Editing a minibinder against the Rieske subunit of cytochrome bc1

We start with a 65-residue minibinder, built from two helices, that lies against the Rieske iron-sulfur subunit of the cytochrome bc1 complex from Actinomycetota. Every structure and binding effect we discuss is computed, and none is measured.

Here is the target: MGKFNRRTFLAFVSALIPSALLGKAEAAASPYGSFLAKSTAIKLGQTQIYGAKDSNGRSFEVVLTRTRTGVTALEGTCTHQGCLVDLKKNSLVCPCHGSVFNPASGAVIMGPNGSSKSSIKPLTKYKVTEKSGKIYIK

And here is the starting design: LLYLLIYYQAMVQYYYYKYYYYYQKYIAARGNNDDDEDARDEAEMLEMRMMRMMRKMEQKLLLAL

Backbone model:
Amino acid sequence: MGKFNRRTFLAFVSALIPSALLGKAEAAASPYGSFLAKSTAIKLGQTQIYGAKDSNGRSFEVVLTRTRTGVTALEGTCTHQGCLVDLKKNSLVCPCHGSVFNPASGAVIMGPNGSSKSSIKPLTKYKVTEKSGKIYIK
Amino acid sequence: LLYLLIYYQAMVQYYYYKYYYYYQKYIAARGNNDDDEDARDEAEMLEMRMMRMMRKMEQKLLLAL
């Protein structure tokens, strides 16, 4: 078996995805930003992770939590080295080095590799708009 | 690993066909000078979900290697 690297692997996986996904799927602009989810998708106390598109058209991860005062939104990328966080019960856990974050506040609970919570920054907070049963990010 | 890839491809194909349905519904409405906002939003959500699945799959495979 030949040597296997990230670029060769990505080329293989990309061949499994229909190229029509790269067609013009340009969403019409909403005055509130990019659509994330229906309001009914997140119940009180629930956290879910969604994809969003930034102003440069790049997709990124947003962690939404419905609290008693509204919906909070956090960056879904670990502040250590940029791995995507997973949702584990009541915590966001980075699978790369084990960082742990609070899913509503983004506060660090555990730094990477068991280090102190002061070793990395909290997750970035985003503002979201909830309008007419839909949640948007700007 | 192989079962994960088969599952991933099946899920991506499923979301792609749903995405295509809602996108065509939106385009058809625009052809009649209408704006089907719900179809637009559903298509956008499905596109982003597919993109997220691709990013998570890439991360899982890199961590397994």
């Amino acid at each position: 078996m030949g040597k296997f690297n990230r670029r060769t692997f990505l080329a293989f996986v990309s061949a499994l995805i229909p190229s029509a996904l790269l067609g013009k799927a340009e969403a019409a602009a909403s005055p509130y930003g990019s659509f994330l989810a229906k309001s009914t998708a997140i119940k009180l106390g629930q956290t879910q992770i969604y994809g969003a598109k930034d102003s440069n058209g790049r997709s990124f991860e947003v962690v939404l939590t419905r609290t008693r005062t509204g919906v909070t939104a956090l960056e879904g990328t670990c502040t250590h080295q940029g791995c995507l966080v997973d949702l584990k019960k009541n915590s966001l856990v980075c699978p790369c080095h084990g960082s742990v974050f609070n899913p509503a506040s983004g506060a660090v609970i555990m730094g990477p590799n068991g280090s102190s919570k002061s070793s990395i920054k909290p997750l970035t907070k985003y503002k979201v708009t909830e309008k007419s049963g839909k949640i948007y990010i700007k | 690993l192989l079962y994960l890839l088969i599952y991933y491809q099946a899920m991506v194909q499923y979301y792609y066909y749903k995405y295509y349905y809602y996108y065509q519904k939106y385009i058809a409405a625009r052809g009649n000078n209408d704006d089907d906002e719900d179809a637009r939003d559903e298509a956008e959500m499905l596109e982003m979900r597919m993109m997220r699945m691709m990013r998570k799959m890439e991360q899982k495979l890199l961590l397994a290697l």

The binder's second helix makes most of the contacts. Its Asp38 and Asp41 pair with the target's Lys134, its Met45 rests on the target's Phe35, and its Met48 covers the target strand from Gly51 to Lys53. Farther along, binder Lys56 pairs with target Asp86, and binder Leu63 meets target Pro95 and Cys96. The first helix leans on the target between Leu16 and Ala25. We compare each variant with the parent sequence, meaning the best design up to that point.

1. The R49Q variant is predicted to bind far more tightly than the starting design. In the binder's second helix, Arg49 only grazes the target's Tyr50. Gln49 packs against that residue and hydrogen-bonds to the backbone of target Ile49 and Gly51. An amide can both donate and accept hydrogen bonds, which probably suits this exposed stretch of strand. Other contacts change too, including the loss of binder Arg52's salt bridge with target Glu61. This variant becomes the parent sequence.

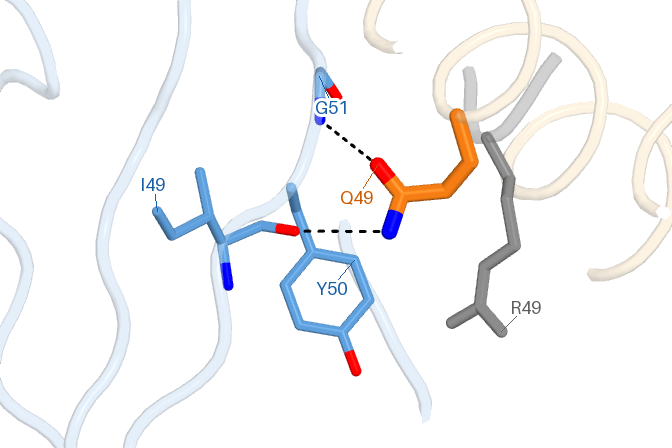
R49Q beside target Ile49, Tyr50 and Gly51, with the old side chain in gray, the new one in orange and target residues in blue. The close-ups each come from a single predicted structure, whose polar contacts are dashed; the discussion ignores those that don't recur across predictions.

2. The R40H+R52E+E58Q change seems, in the prediction, to hurt badly. No reliable bound arrangement emerges, so we can only reason from the parent sequence. There, binder Arg40 and Glu58 hardly reach the target, while Arg52 hydrogen-bonds to the backbone of target Ile49 and lies against Glu61. Placing an acid beside that glutamate is a plausible cause, though this variant cannot separate the edits.

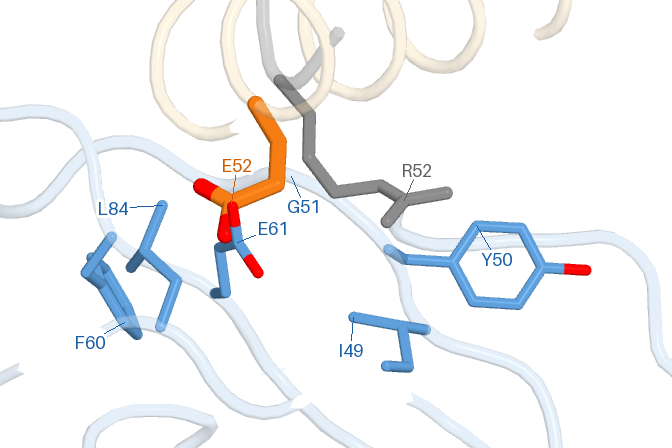
R52E, laid onto the parent sequence's pose, near target Ile49, Tyr50, Gly51 and Glu61.

3. R40A leaves the binder's predicted hold about as it was. Arg40 brushes the target loop at Ala25 and Ala28, and alanine likewise skims Ala25 to Ala27. The long, charged side chain apparently contributes little in this setting. We keep the parent sequence.

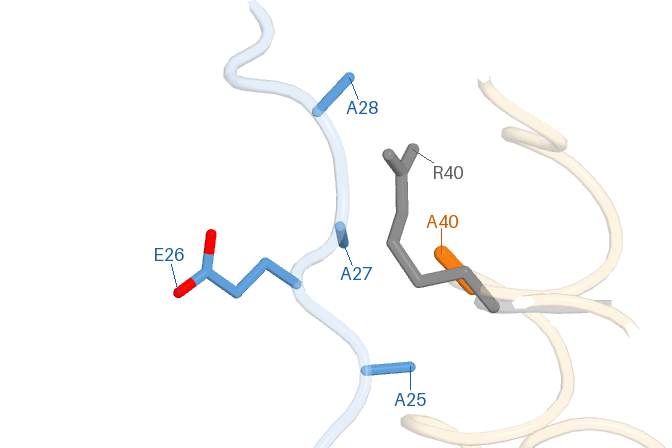
R40A beside the target loop from Ala25 to Ala28.

4. With E37Q+E42D+A43T, the binder is predicted to grip far worse. The original residues, all in the second helix, touch the target only lightly: Glu37 at Lys134, Glu42 at Phe35 and Lys38, and Ala43 at Ala25. The variant has no dependable placement, and such light contacts do not explain so large a loss.

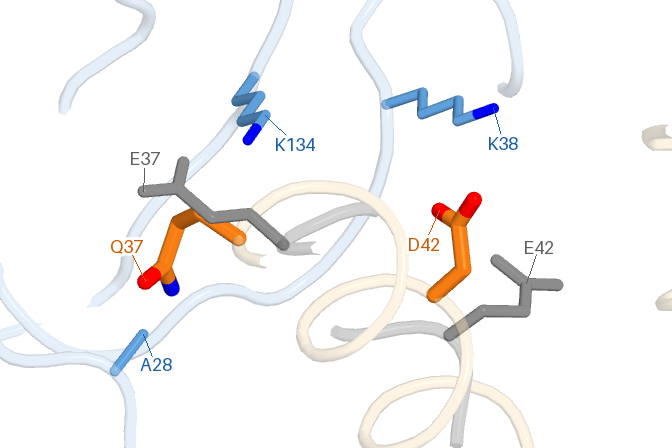
E42D and E37Q with target Ala28, Lys38 and Lys134.

5. The M45W variant is expected to bind far less tightly than the parent sequence. Binder Met45 nestles against the target's Phe35 and Tyr50, and with tryptophan there we get no trustworthy complex. Methionine is slim and can bend to fit between aromatic rings, so the likely trouble is the bulk and stiffness of tryptophan.

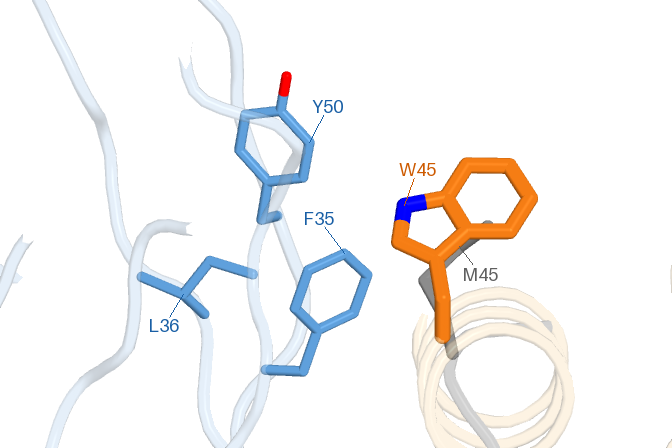
M45W beside target Phe35, Leu36 and Tyr50.

6. The K60Y change seems to help predicted binding. Late in the binder's second helix, Lys60 forms a salt bridge with the target's Asp86. Tyr60 reaches the same aspartate with a hydrogen bond and also packs against target Pro95. Keeping a polar partner while adding a ring against proline plausibly outweighs the lost charge pair. We carry this edit forward.

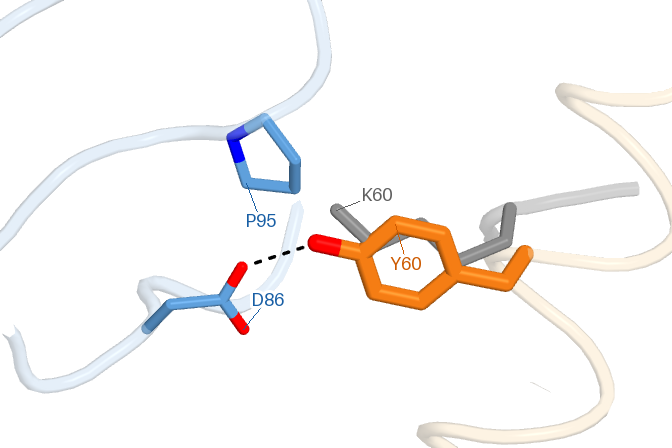
K60Y with target Asp86 and Pro95.

7. E44F+K56M+L61I leaves the modelled hold tighter. Binder Glu44 rests on target Ala27, whereas Phe44 spreads across Ala25, Glu26 and Ala27. Met56 gives up the lysine's salt bridge to target Asp86 and its hydrogen bond to the Val85 backbone, and packs on Leu84 and Asp86. Ile61 loses the leucine's contact with target Phe9. Nearby, binder Arg40 and Asp41 gain hydrogen bonds to the backbone of target Ala27 and Ala28. Better nonpolar coverage may explain the gain, but we cannot credit any single edit. All three enter the parent sequence.

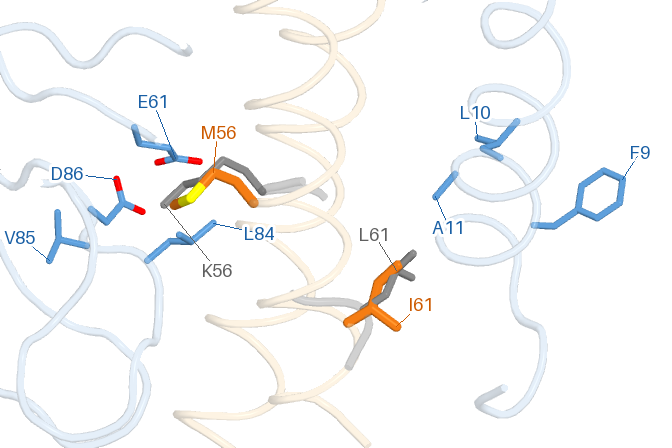
K56M and L61I with target residues including Phe9, Leu84, Val85 and Asp86.

8. With K25Q, the predicted grip stays about the same. Position 25 sits in the binder's first helix, and neither lysine nor glutamine keeps a contact with the target. Removing a charge away from the interface appears to matter little, and the parent sequence stands.

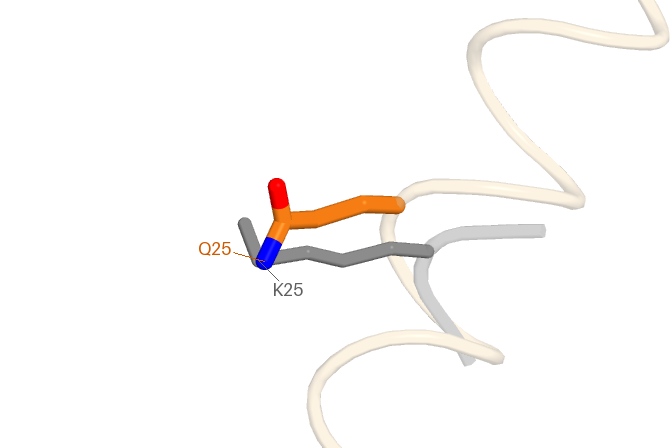
K25Q, with no target residue close enough to draw.

9. The Y14K+Y16A+A28E variant is predicted to bind about as tightly as the parent sequence. None of these first-helix positions holds on to the target, before or after. Even binder Tyr16, which meets target Pro18 and Leu21 in the starting design, has no lasting contact by now, which may be why its ring can go. We do not keep these edits.

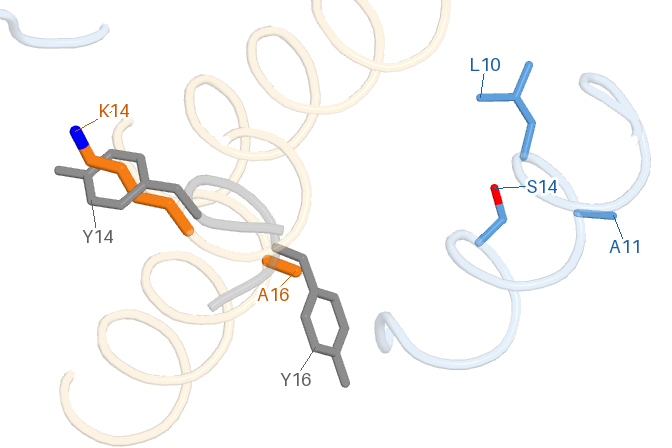
Y16A and Y14K with target Leu10, Ala11 and Ser14.

10. The Y15I+F44Y+M48H change seems to hurt in the model. Binder Tyr15 packs against target Asp86 and hydrogen-bonds to it, while isoleucine, with no hydroxyl, does neither. Tyr44 exchanges contact with target Ala25 for Phe35. His48 still covers target Gly51 and Lys53, and adds Ala52. The lost bond to Asp86 is a reasonable suspect, but the more polar side chains at 44 and 48 could also contribute.

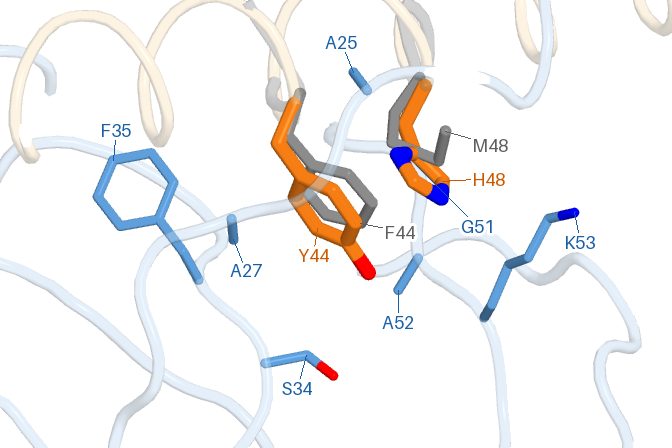
F44Y and M48H with target residues including Ala25, Ala27, Phe35, Gly51 and Lys53.

11. A43V leaves the computed hold far looser. Binder Ala43 just reaches target Ala25, and valine has no steady partner. The whole binder shifts, and its Tyr7 and Tyr15 lose their hydrogen bonds to target Lys88 and Asp86. Valine is branched and less comfortable in a helix than alanine, but the local contacts do not tell us why the binder moves.

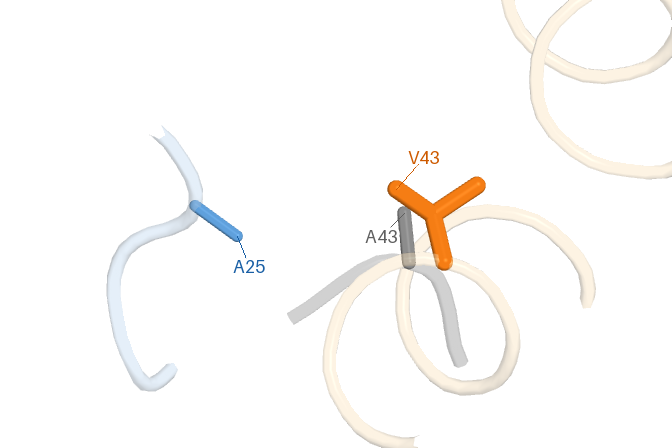
A43V beside target Ala25.

12. With Y60K, the binder is predicted to grip worse. Restoring lysine brings back the salt bridge with target Asp86 but gives up the packing on Pro95. The binder shifts, again losing the hydrogen bonds from its Tyr7 and Tyr15. This agrees with variant 6: in both backgrounds, the predictions prefer tyrosine here.

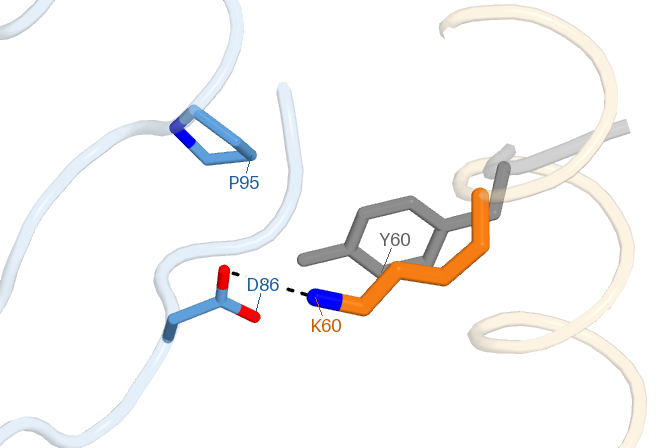
Y60K with target Asp86 and Pro95.

13. The A43L+M45W+Q49I variant is predicted to bind far less tightly, with no convincing placement on the target. It enlarges binder residue 43 beside target Ala25 and repeats the tryptophan that is costly alone in variant 5. It also removes the amide that binder Gln49 offers to the backbone of target Ile49 and Gly51. Tryptophan might be enough to explain the loss, so we learn little about the other edits.

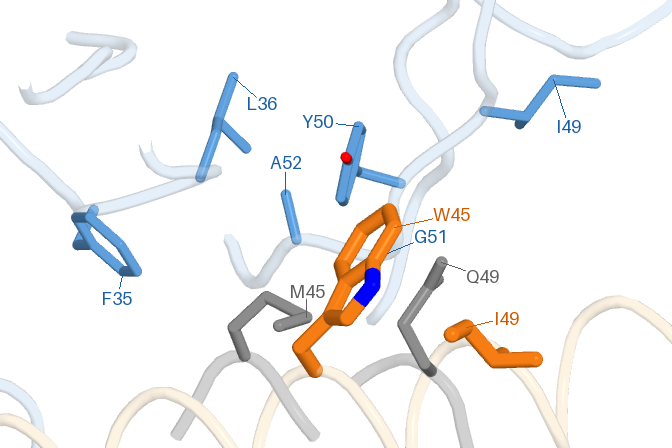
M45W and Q49I, laid onto the parent sequence's pose, near target Phe35, Ile49, Tyr50 and Gly51.

14. The Y14K change, now made alone, seems to do nothing to predicted binding. Neither side chain engages the target from this spot on the binder's first helix. As variant 9 suggests, the position can exchange a ring for a charge. We stay with the parent sequence.

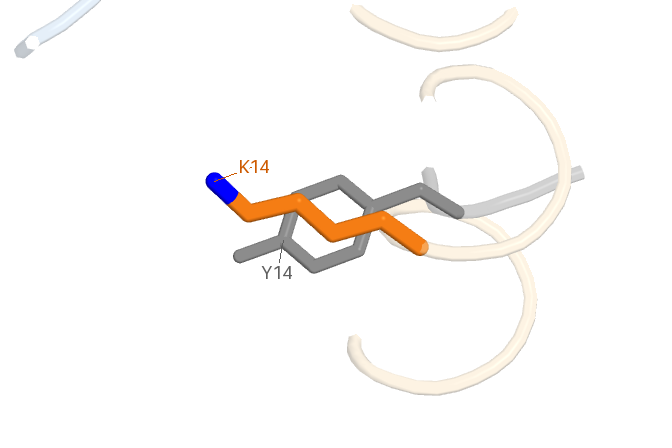
Y14K, with no target residue within drawing range.

15. Y26I+R52H+L65H leaves the predicted hold essentially unchanged. Binder His52 loses the arginine's hydrogen bond to the target Ile49 backbone and its packing on Tyr50. It still lies against Ile49 and Glu61, however, and hydrogen-bonds to Glu61, which may compensate. Binder Ile26 drops the tyrosine's faint contacts with the target, and the terminal His65 just grazes target Arg6. These edits are not carried forward.

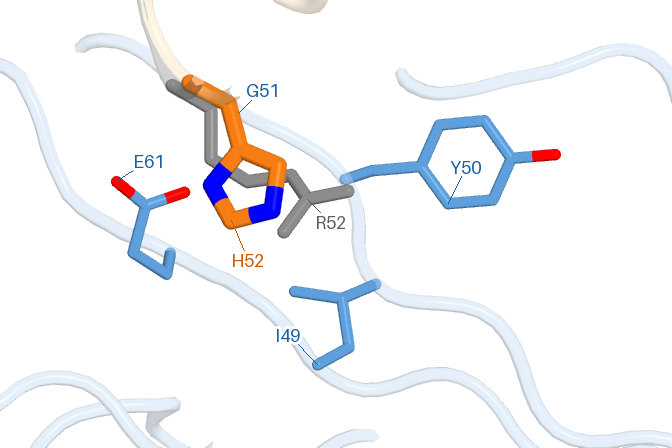
R52H with target Ile49, Tyr50, Gly51 and Glu61.

16. With N32R, the binder is expected to grip about the same. This first-helix position has no stable contact as asparagine or arginine, so the added charge finds no partner on the target. Binder Arg40 loses its hydrogen bond to the target Ala27 backbone at no evident cost, and we keep the parent sequence.

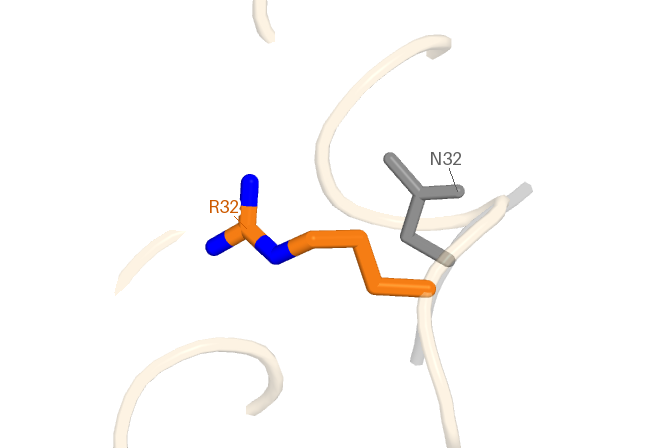
N32R, with no target residue near enough to show.

17. The K18Q+I27L+A43V variant is predicted to bind about as tightly as the parent sequence. Binder positions 18 and 27 stay clear of the target, and Val43 brushes target Ala25 just as alanine does. Recall that A43V alone gives a large predicted loss, so valine is not simply too big to fit. The other edits may compensate, but the contacts do not show how. Again, the parent sequence stays.

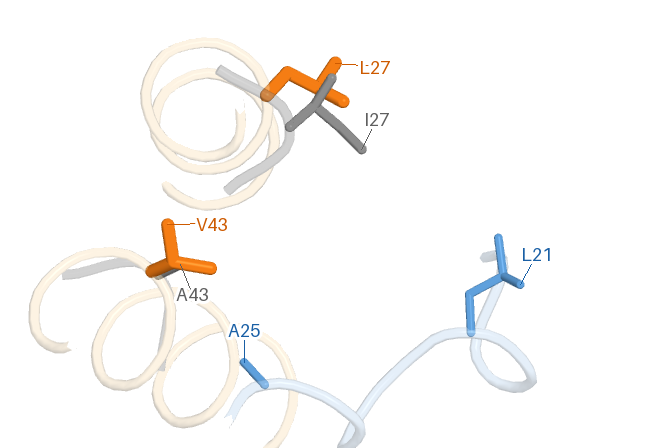
A43V and I27L with target Leu21 and Ala25.

18. The R52D change seems to hurt predicted binding severely. Binder Arg52 lies against target Ile49, Tyr50 and Glu61 and donates a hydrogen bond to the Ile49 backbone. Aspartate is short, cannot donate that bond when charged, and yields no reliable complex. Repulsion from Glu61 would fit the whole series, since both variants with an acid here fare badly while the one with histidine holds steady.

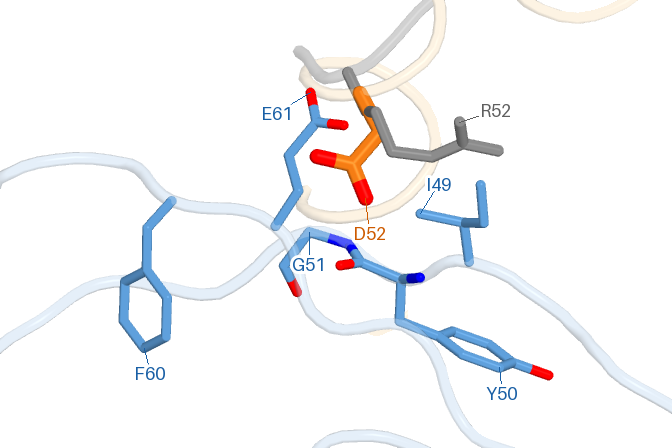
R52D, laid onto the parent sequence's pose, near target Ile49, Tyr50, Gly51 and Glu61.

19. E42D+F44Q+I61V leaves the modelled hold looser. Binder Asp42 gains a salt bridge with target Lys38, and Val61 finds target Leu10. Gln44 keeps contact with target Ala27 and hydrogen-bonds to the Ala28 backbone, but no longer covers Ala25 and Glu26. Binder Arg40 and Asp41 also lose backbone hydrogen bonds to that loop's Ala27 and Ala28. Losing the phenyl ring may outweigh the new contacts, though that edit is not isolated.

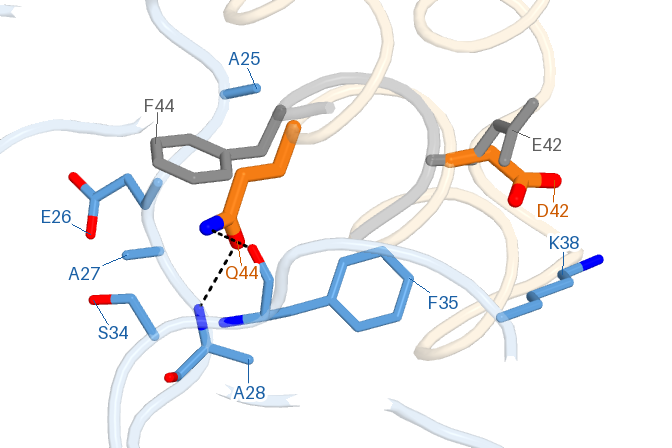
F44Q and E42D with target residues including Ala25 to Ala28, Phe35 and Lys38.

The best design overall is therefore variant 7, which carries E44F+R49Q+K56M+K60Y+L61I and is predicted to bind far better than the starting design.

Here is its sequence: LLYLLIYYQAMVQYYYYKYYYYYQKYIAARGNNDDDEDARDEAFMLEMQMMRMMRMMEQYILLAL

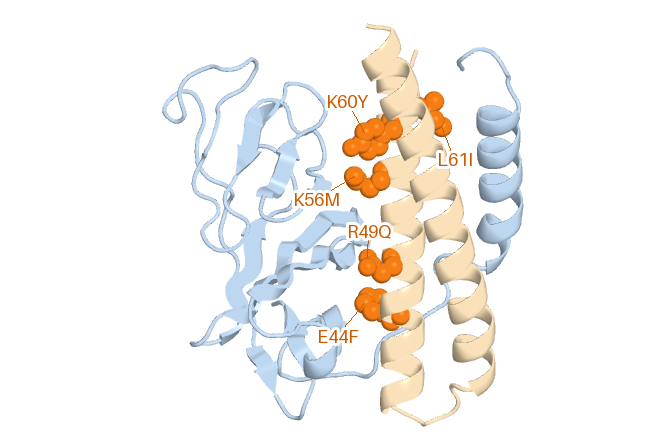
The final complex, with the target in pale blue, the binder in pale orange and the side chains that differ from the start as orange spheres.

So what does this target want from a binder? The predictions favor a long helix that carries the interface, with the strongest evidence along the target strand from Ile49 to Gly51. There they favor glutamine at binder position 49 to hydrogen-bond with the backbone, and a flexible methionine at 45 against target Phe35 and Tyr50. At binder position 52, they favor a hydrogen-bond donor beside target Glu61, either arginine or, apparently, histidine.

Near target Asp86 and Pro95, they favor tyrosine over lysine at binder position 60. Binder Phe44 on the target's Ala25 to Ala27 loop, Met56 on target Leu84 and Tyr15 at target Asp86 also look worth keeping, although each is only tested alongside other edits. Binder Asp38 and Asp41 at target Lys134, Glu47 along the target backbone from Gly23 to Ala25, and Leu63 on target Pro95 and Cys96 contribute contacts that remain untested.

The predictions argue against tryptophan at binder position 45 and an acid at 52. Alanine is the safer choice at 43, where the effect of valine varies with the other edits present. Positions that stay off the target, such as 14, 25 and 32, accept the edits we have seen but offer no predicted gain.